The target is a DUF3102 domain-containing protein from Pseudomonadota, and the sequence here may cover just one domain of it.

Target sequence: MSACKPTDPASRRQFHEEHAGQARDEALRLLAQRDAMGPRWLAWVATELYHLKPSAFANMVRRELERLNTADLQFGQASKELH

Starting minibinder, 74 residues: SIEELVEKIKEDIAKLWLQGNKEEAIEKIRKYKKMLKELLKESKDKKKIKRFLTAIDQMFELIEEDDEEEEEEN

Folding the sequences together gives this model.
């Protein structure tokens, strides 16, 4: 249970370092549902992020998801152009 | 229906937020809140609309608390 709210910069950095892997794993879980849910995926992701606590972790997940979603689109486009 | 409206609002906000358009997402939240408050006056589902207004406020706090700027030093 990580009930402590990170309030100073050093504690925020340590929190980010300790949970970066978890945030990436959660972002991958959310991304895996993108094709299956189609247009409803965006609303579902917002709901999932809203339920994650603390908000610092939820925002880490959001940033990882944005990064992964953008990288995925770039790889796909590059492959089609080489075709 | 109110459920369909709520889903569309969530989709619009999430789309802007995931694209990194934090300011546009905040503006959309303000617009949708005004629309929902007007709808609240005429709707028989007032309790459902009030719950979503609370959820919108919580989404706004989450977006506002994003510390993306500190990580974007360059």
């Amino acid at each position: 249970m990580s009930a402590c709210k990170p309030t100073d910069p050093a504690s925020r950095r340590q929190f980010h370092e300790e949970h970066a892997g978890q945030a990436r794993d959660e972002a991958l879980r959310l991304l895996a549902q993108r094709d299956a849910m189609g247009p409803r995926w965006l609303a579902w992701v917002a709901t999932e992020l809203y339920h994650l606590k603390p908000s610092a972790f939820a925002n880490m997940v959001r940033r990882e998801l944005e990064r992964l979603n953008t990288a995925d689109l770039q790889f796909g486009q590059a492959s089609k152009e080489l075709h | 229906s109110i459920e369909e409206l709520v889903e569309k609002i969530k989709e619009d906000i999430a789309k802007l937020w995931l694209q990194g358009n934090k300011e546009e997402a905040i503006e959309k939240i303000r617009k949708y809140k005004k629309m929902l408050k007007e709808l609240l006056k005429e709707s028989k589902d007032k309790k459902k609309i009030k719950r979503f207004l609370t959820a919108i406020d919580q989404m706004f706090e989450l977006i506002e608390e994003d510390d993306e700027e500190e990580e974007e030093e360059n």

The site is almost entirely helical. It combines a largely nonpolar stretch, including the target's W41, L42, V45, A46, L49 and Y50, with the positively charged R62 and R63. The starting binder meets it mainly through helices 1 and 3. All structures and binding outcomes here are computed predictions, not measurements.

## Glutamate at 14

What does A14->E do in the binder's first helix?

Result: Predicted affinity falls. A14 rests against the target's L42, while the mutant has no reliable modelled placement. A charge probably suits this nonpolar spot poorly, and alanine stays.

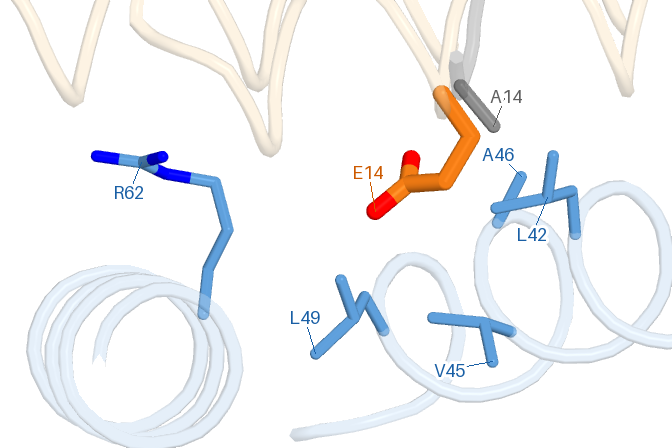
A14->E, with the old side chain gray, the new one orange, and target residues including L42, V45 and A46 blue. Only one of the repeated predictions is pictured each time, with dashes for its possible hydrogen bonds; only those that persist from model to model count as bonds in the text.

## Glutamine at 66

What happens when D66->Q removes a charge from helix 3?

Result: The mutant is predicted to bind worse. D66 touches the target's N59 and forms salt bridges with its R62 and R63. With glutamine the binder's position becomes uncertain, plausibly because a neutral amide cannot replace that charge pairing.

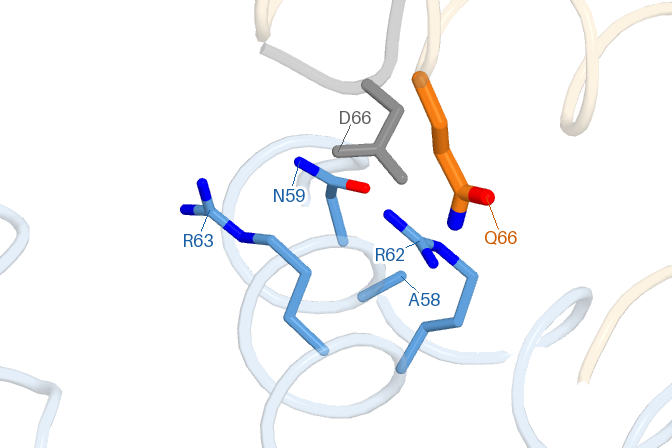
D66->Q beside target residues N59, R62 and R63.

## Phenylalanine at 15

How does K15->F fare in helix 1?

Result: Predicted binding is essentially unchanged. Either side chain leans on the target's L42. Binder L18 loses contact with target W41, and binder G20 loses its backbone hydrogen bond to target E66, at no evident net cost. Lysine stays.

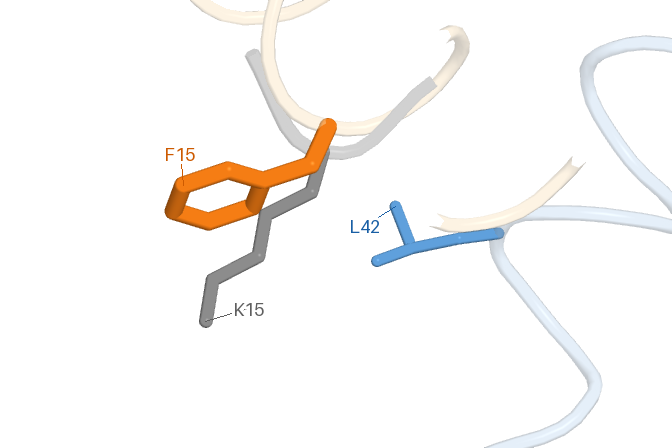
K15->F next to the target's L42.

## Lysine at 71

Does reversing a charge in helix 3 with E71->K matter?

Result: The swap is predicted to be harmless, but brings no gain. Neither residue keeps a lasting contact with the target.

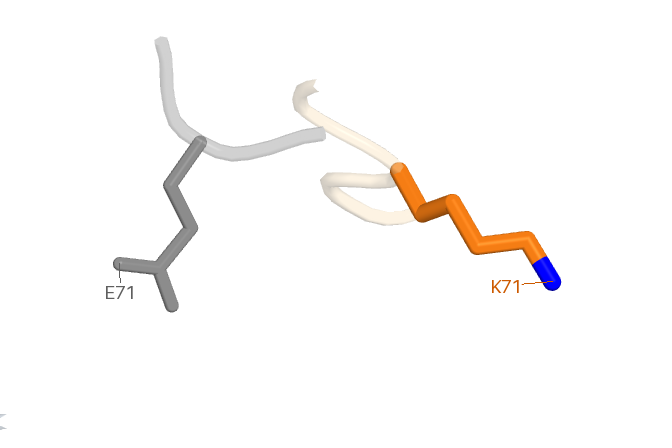
E71->K, with the old binder overlaid on the new pose and no target residue close enough to draw.

## Glutamine at 7

What about neutralizing a helix 1 residue with E7->Q?

Result: Predicted affinity holds about level. Both side chains only graze the target's R40 and A43. The hydrogen bond from binder G20 to target E66 disappears again, suggesting it contributes little.

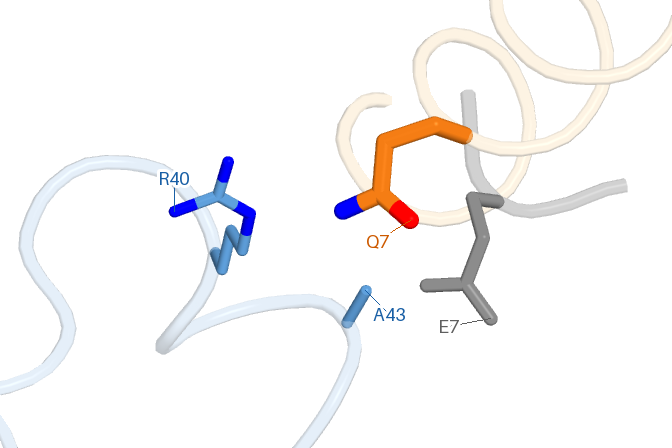
E7->Q near target residues R40 and A43.

## Arginine at 15, phenylalanine at 71

What comes of K15->R + E71->F?

Result: The pair is predicted to bind about as well as the start. R15 lies against the target's L42 as lysine does, position 71 still has no steady partner, and binder L18 loses target W41. Neither swap is kept.

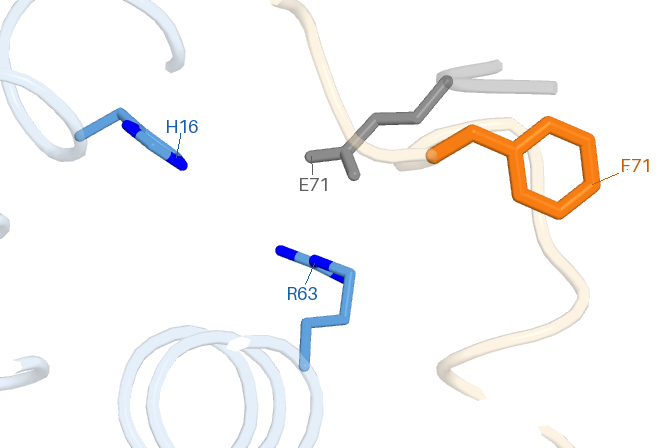
E71->F with the target's H16 and R63.

## Alanine at 6

Does trimming a helix 1 side chain with V6->A change anything?

Result: Predicted binding stays about the same. Neither valine nor alanine engages the target consistently. The starting sequence remains the best design so far.

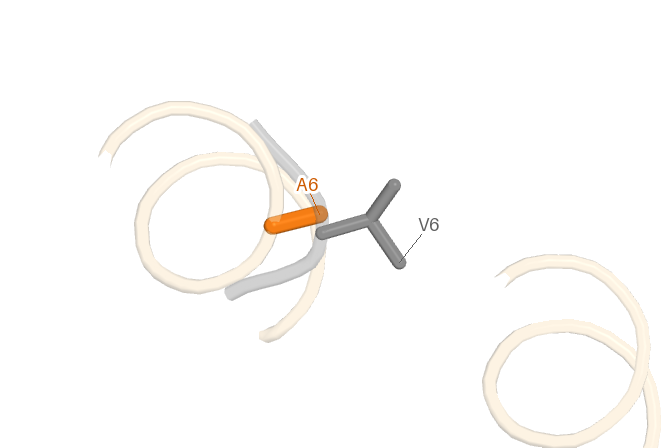
V6->A, with no target residue near enough to show.

## Phenylalanine at 22

What does K22->F do in helix 2?

Result: Predicted affinity rises, making this the best design so far. K22 has no stable target contact, whereas F22 settles against the target's R62. An aromatic ring is probably a better neighbor for arginine than another positive charge. Binder W17 also gains target A46, while the binder's K15 and G20 lose their contacts with target L42 and E66, respectively.

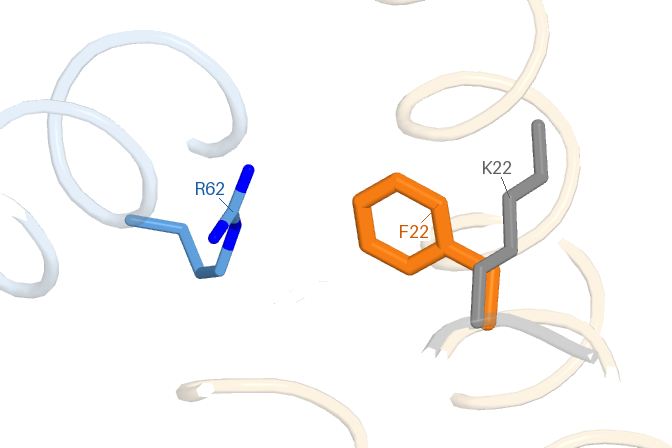
K22->F beside the target's R62.

## Phenylalanine at 58

With F22 in place, how does Q58->F fare in helix 3?

Result: Predicted binding is greatly reduced. Q58 sits against the target's Y50, but the mutant cannot be placed with confidence, so there are no new contacts to explain the drop.

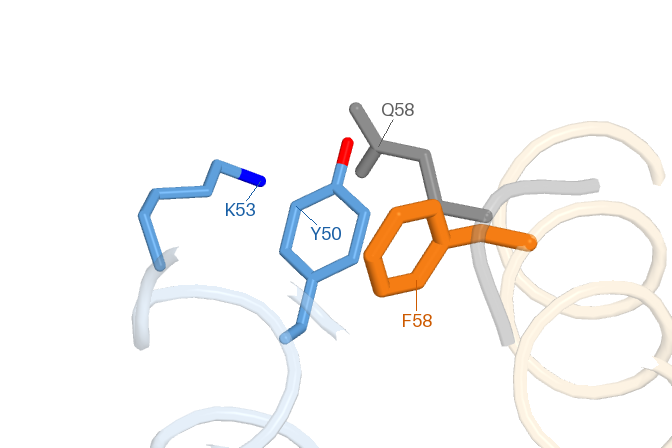
Q58->F with target residues Y50 and K53.

## Serine at 11

What follows from E11->S in helix 1?

Result: The swap is predicted to be helpful and joins F22 in the best design so far. E11 brushes the target's P39, R40, L42 and A43; serine brushes all but R40, and binder W17 loses target A46. These contacts do not explain the gain, though removing a charge beside nonpolar surface may help.

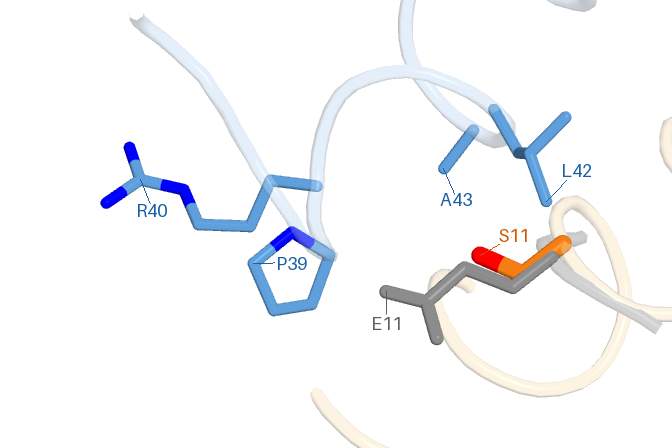
E11->S near the target's P39, R40, L42 and A43.

## Glutamate at 14, alanine at 72

How does the updated design respond to A14->E + E72->A?

Result: Predicted affinity falls sharply. Beforehand, A14 touches target L42, and E72 in helix 3 forms a salt bridge with target R12. Afterward, no dependable arrangement emerges. Either swap could contribute, although glutamate at 14 is already suspect.

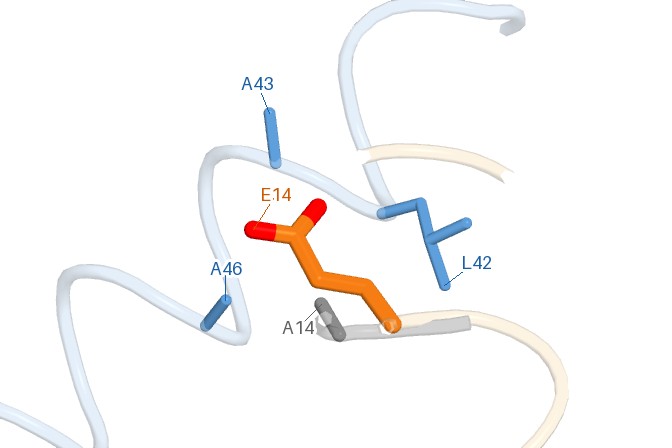
A14->E among target residues L42, A43 and A46.

## Phenylalanine at 58, with S11

What does Q58->F do now that the binder carries S11?

Result: The mutant is again predicted to bind far worse. This time F58 is modelled against the target's Y50, just like glutamine. Binder L18 shifts from target R62 to E66, and binder D66 nestles against target R62. The contacts leave the penalty unexplained; the rigid ring may fit less well than a flexible, polar side chain.

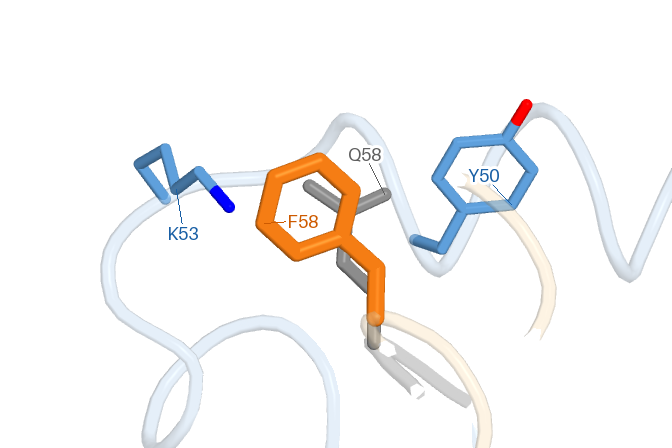
Q58->F alongside the target's Y50 and K53.

## Arginine at 55

What is the effect of A55->R in helix 3?

Result: The swap is predicted to be harmful. Arginine keeps alanine's contact with target Y50 and adds a hydrogen bond to it, but binder M59 loses its hold on that ring. Elsewhere, binder L18 moves from target R62 to E66, and binder E70 meets target R63. The larger side chain may disturb the fit more than its hydrogen bond repays.

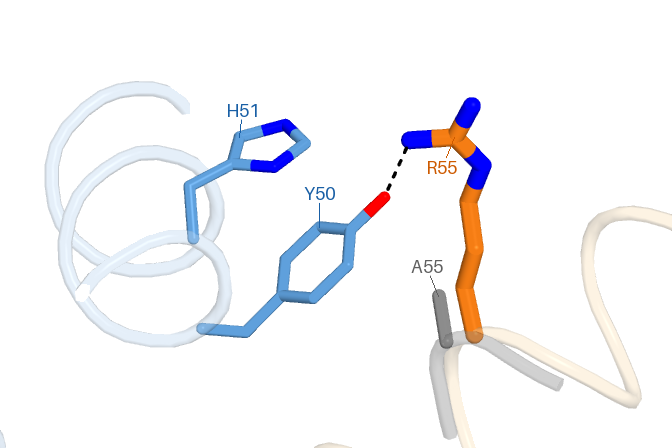
A55->R beside target residues Y50 and H51.

## Glutamate at 14, with S11 and F22

How does A14->E alone affect the best design so far?

Result: Predicted binding is severely reduced. The modelled complex, with A14 against target L42, gives way to an uncertain one. This swap is therefore enough for a large loss without any change at 72.

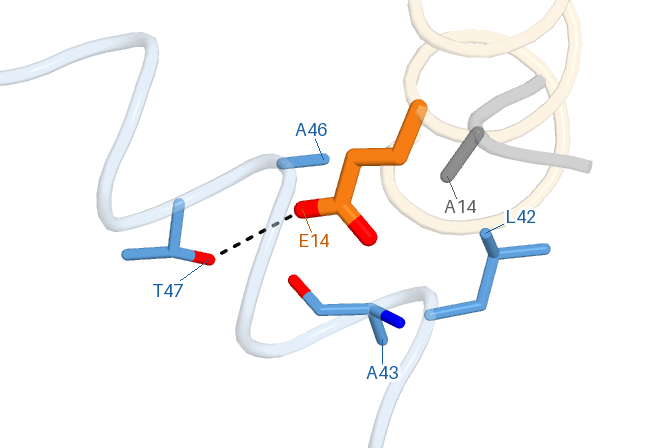
A14->E with the target's L42, A43, A46 and T47.

## Methionine at 14

What does A14->M do at the same position?

Result: Predicted binding is improved, and M14 is carried forward. Where alanine reaches only the target's L42, methionine also reaches V45, A46 and L49. Binder L18 now rests on target E66 instead of R62, while gaining a backbone hydrogen bond to that arginine. There appears to be room for a longer side chain here, which points to charge as glutamate's problem.

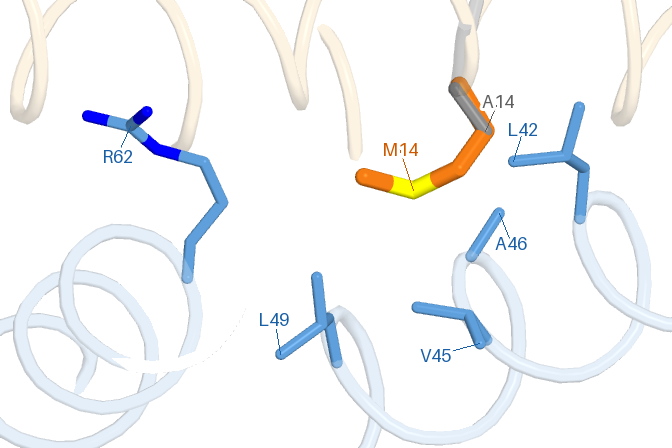
A14->M among target residues L42, V45, A46 and L49.

## Tyrosine at 16, leucine at 52

What happens with L16->Y + F52->L, in helices 1 and 3?

Result: The mutant is predicted to bind better, and both swaps are kept. Neither position holds a steady target contact before or after, yet binder K10 gains a hydrogen bond to target Y50, and binder W17 regains target A46. The helices may settle differently, but neither swap can be credited alone.

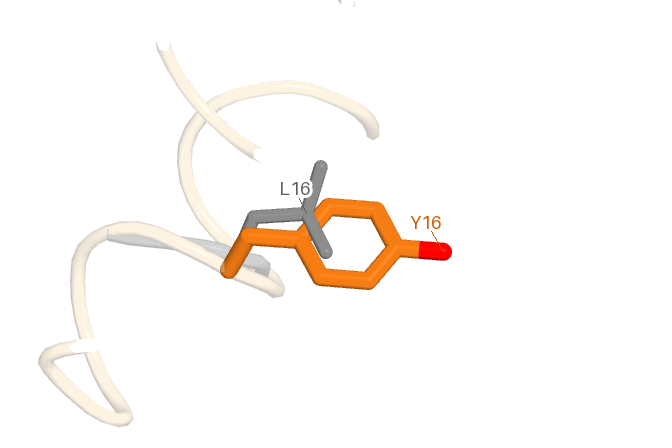
L16->Y, with no target residue within drawing range.

## Glutamate at 14, alanine at 17

How does M14->E + W17->A play out in helix 1?

Result: Predicted affinity falls steeply. M14 and W17 together cover the target's L42, V45, A46, L49 and R62, and without them the binder finds no convincing placement. Adding a charge while removing a large ring probably undermines this nonpolar patch, though the two effects cannot be separated.

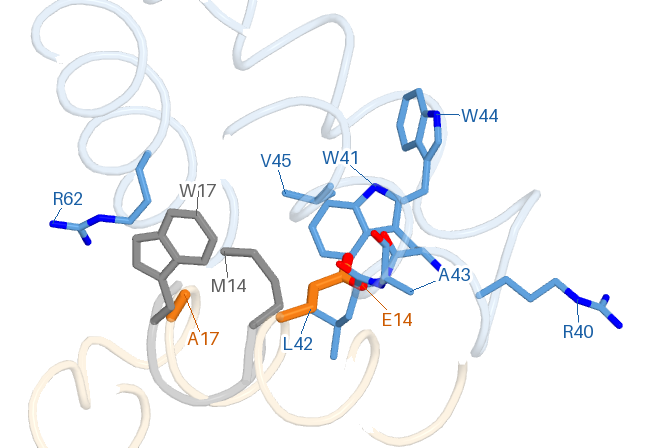
M14->E + W17->A overlaid on the earlier design's pose, with target residues including W41, L42, V45 and R62.

## What this target wants

The best design overall carries E11->S + A14->M + L16->Y + K22->F + F52->L and is predicted to bind far better than the start.

Final sequence: SIEELVEKIKSDIMKYWLQGNFEEAIEKIRKYKKMLKELLKESKDKKKIKRLLTAIDQMFELIEEDDEEEEEEN

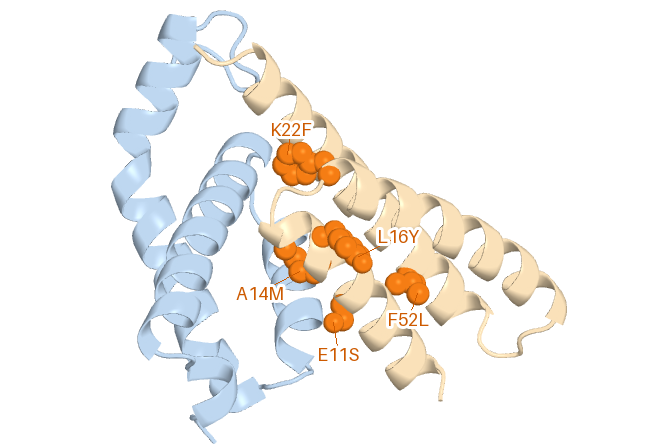
The final complex, with the target pale blue, the binder pale orange, and side chains that differ from the start as orange spheres.

The predictions favor a nonpolar center: a long, flexible hydrophobic residue at binder position 14, over the target's L42, V45, A46 and L49, with an aromatic ring at 22 against target R62. Binder W17 and L18 extend this surface, though neither is tested alone. Around target Y50, where binder K10, M59 and L62 also gather, small alanine is preferred to arginine at 55, and polar glutamine to phenylalanine at 58.

They also favor negative charge facing the target's R62 and R63. Binder D66 has the direct evidence, and the binder's E69, E70 and E73 add modelled salt bridges. Small, neutral S11 and the Y16 and L52 pair are predicted to help the binder too, perhaps indirectly, while the swaps tried at 6, 7, 15 and 71 matter little.

The changes the predictions warn against are glutamate at 14, phenylalanine at 58, arginine at 55, and trading the acid at 66 for a neutral amide.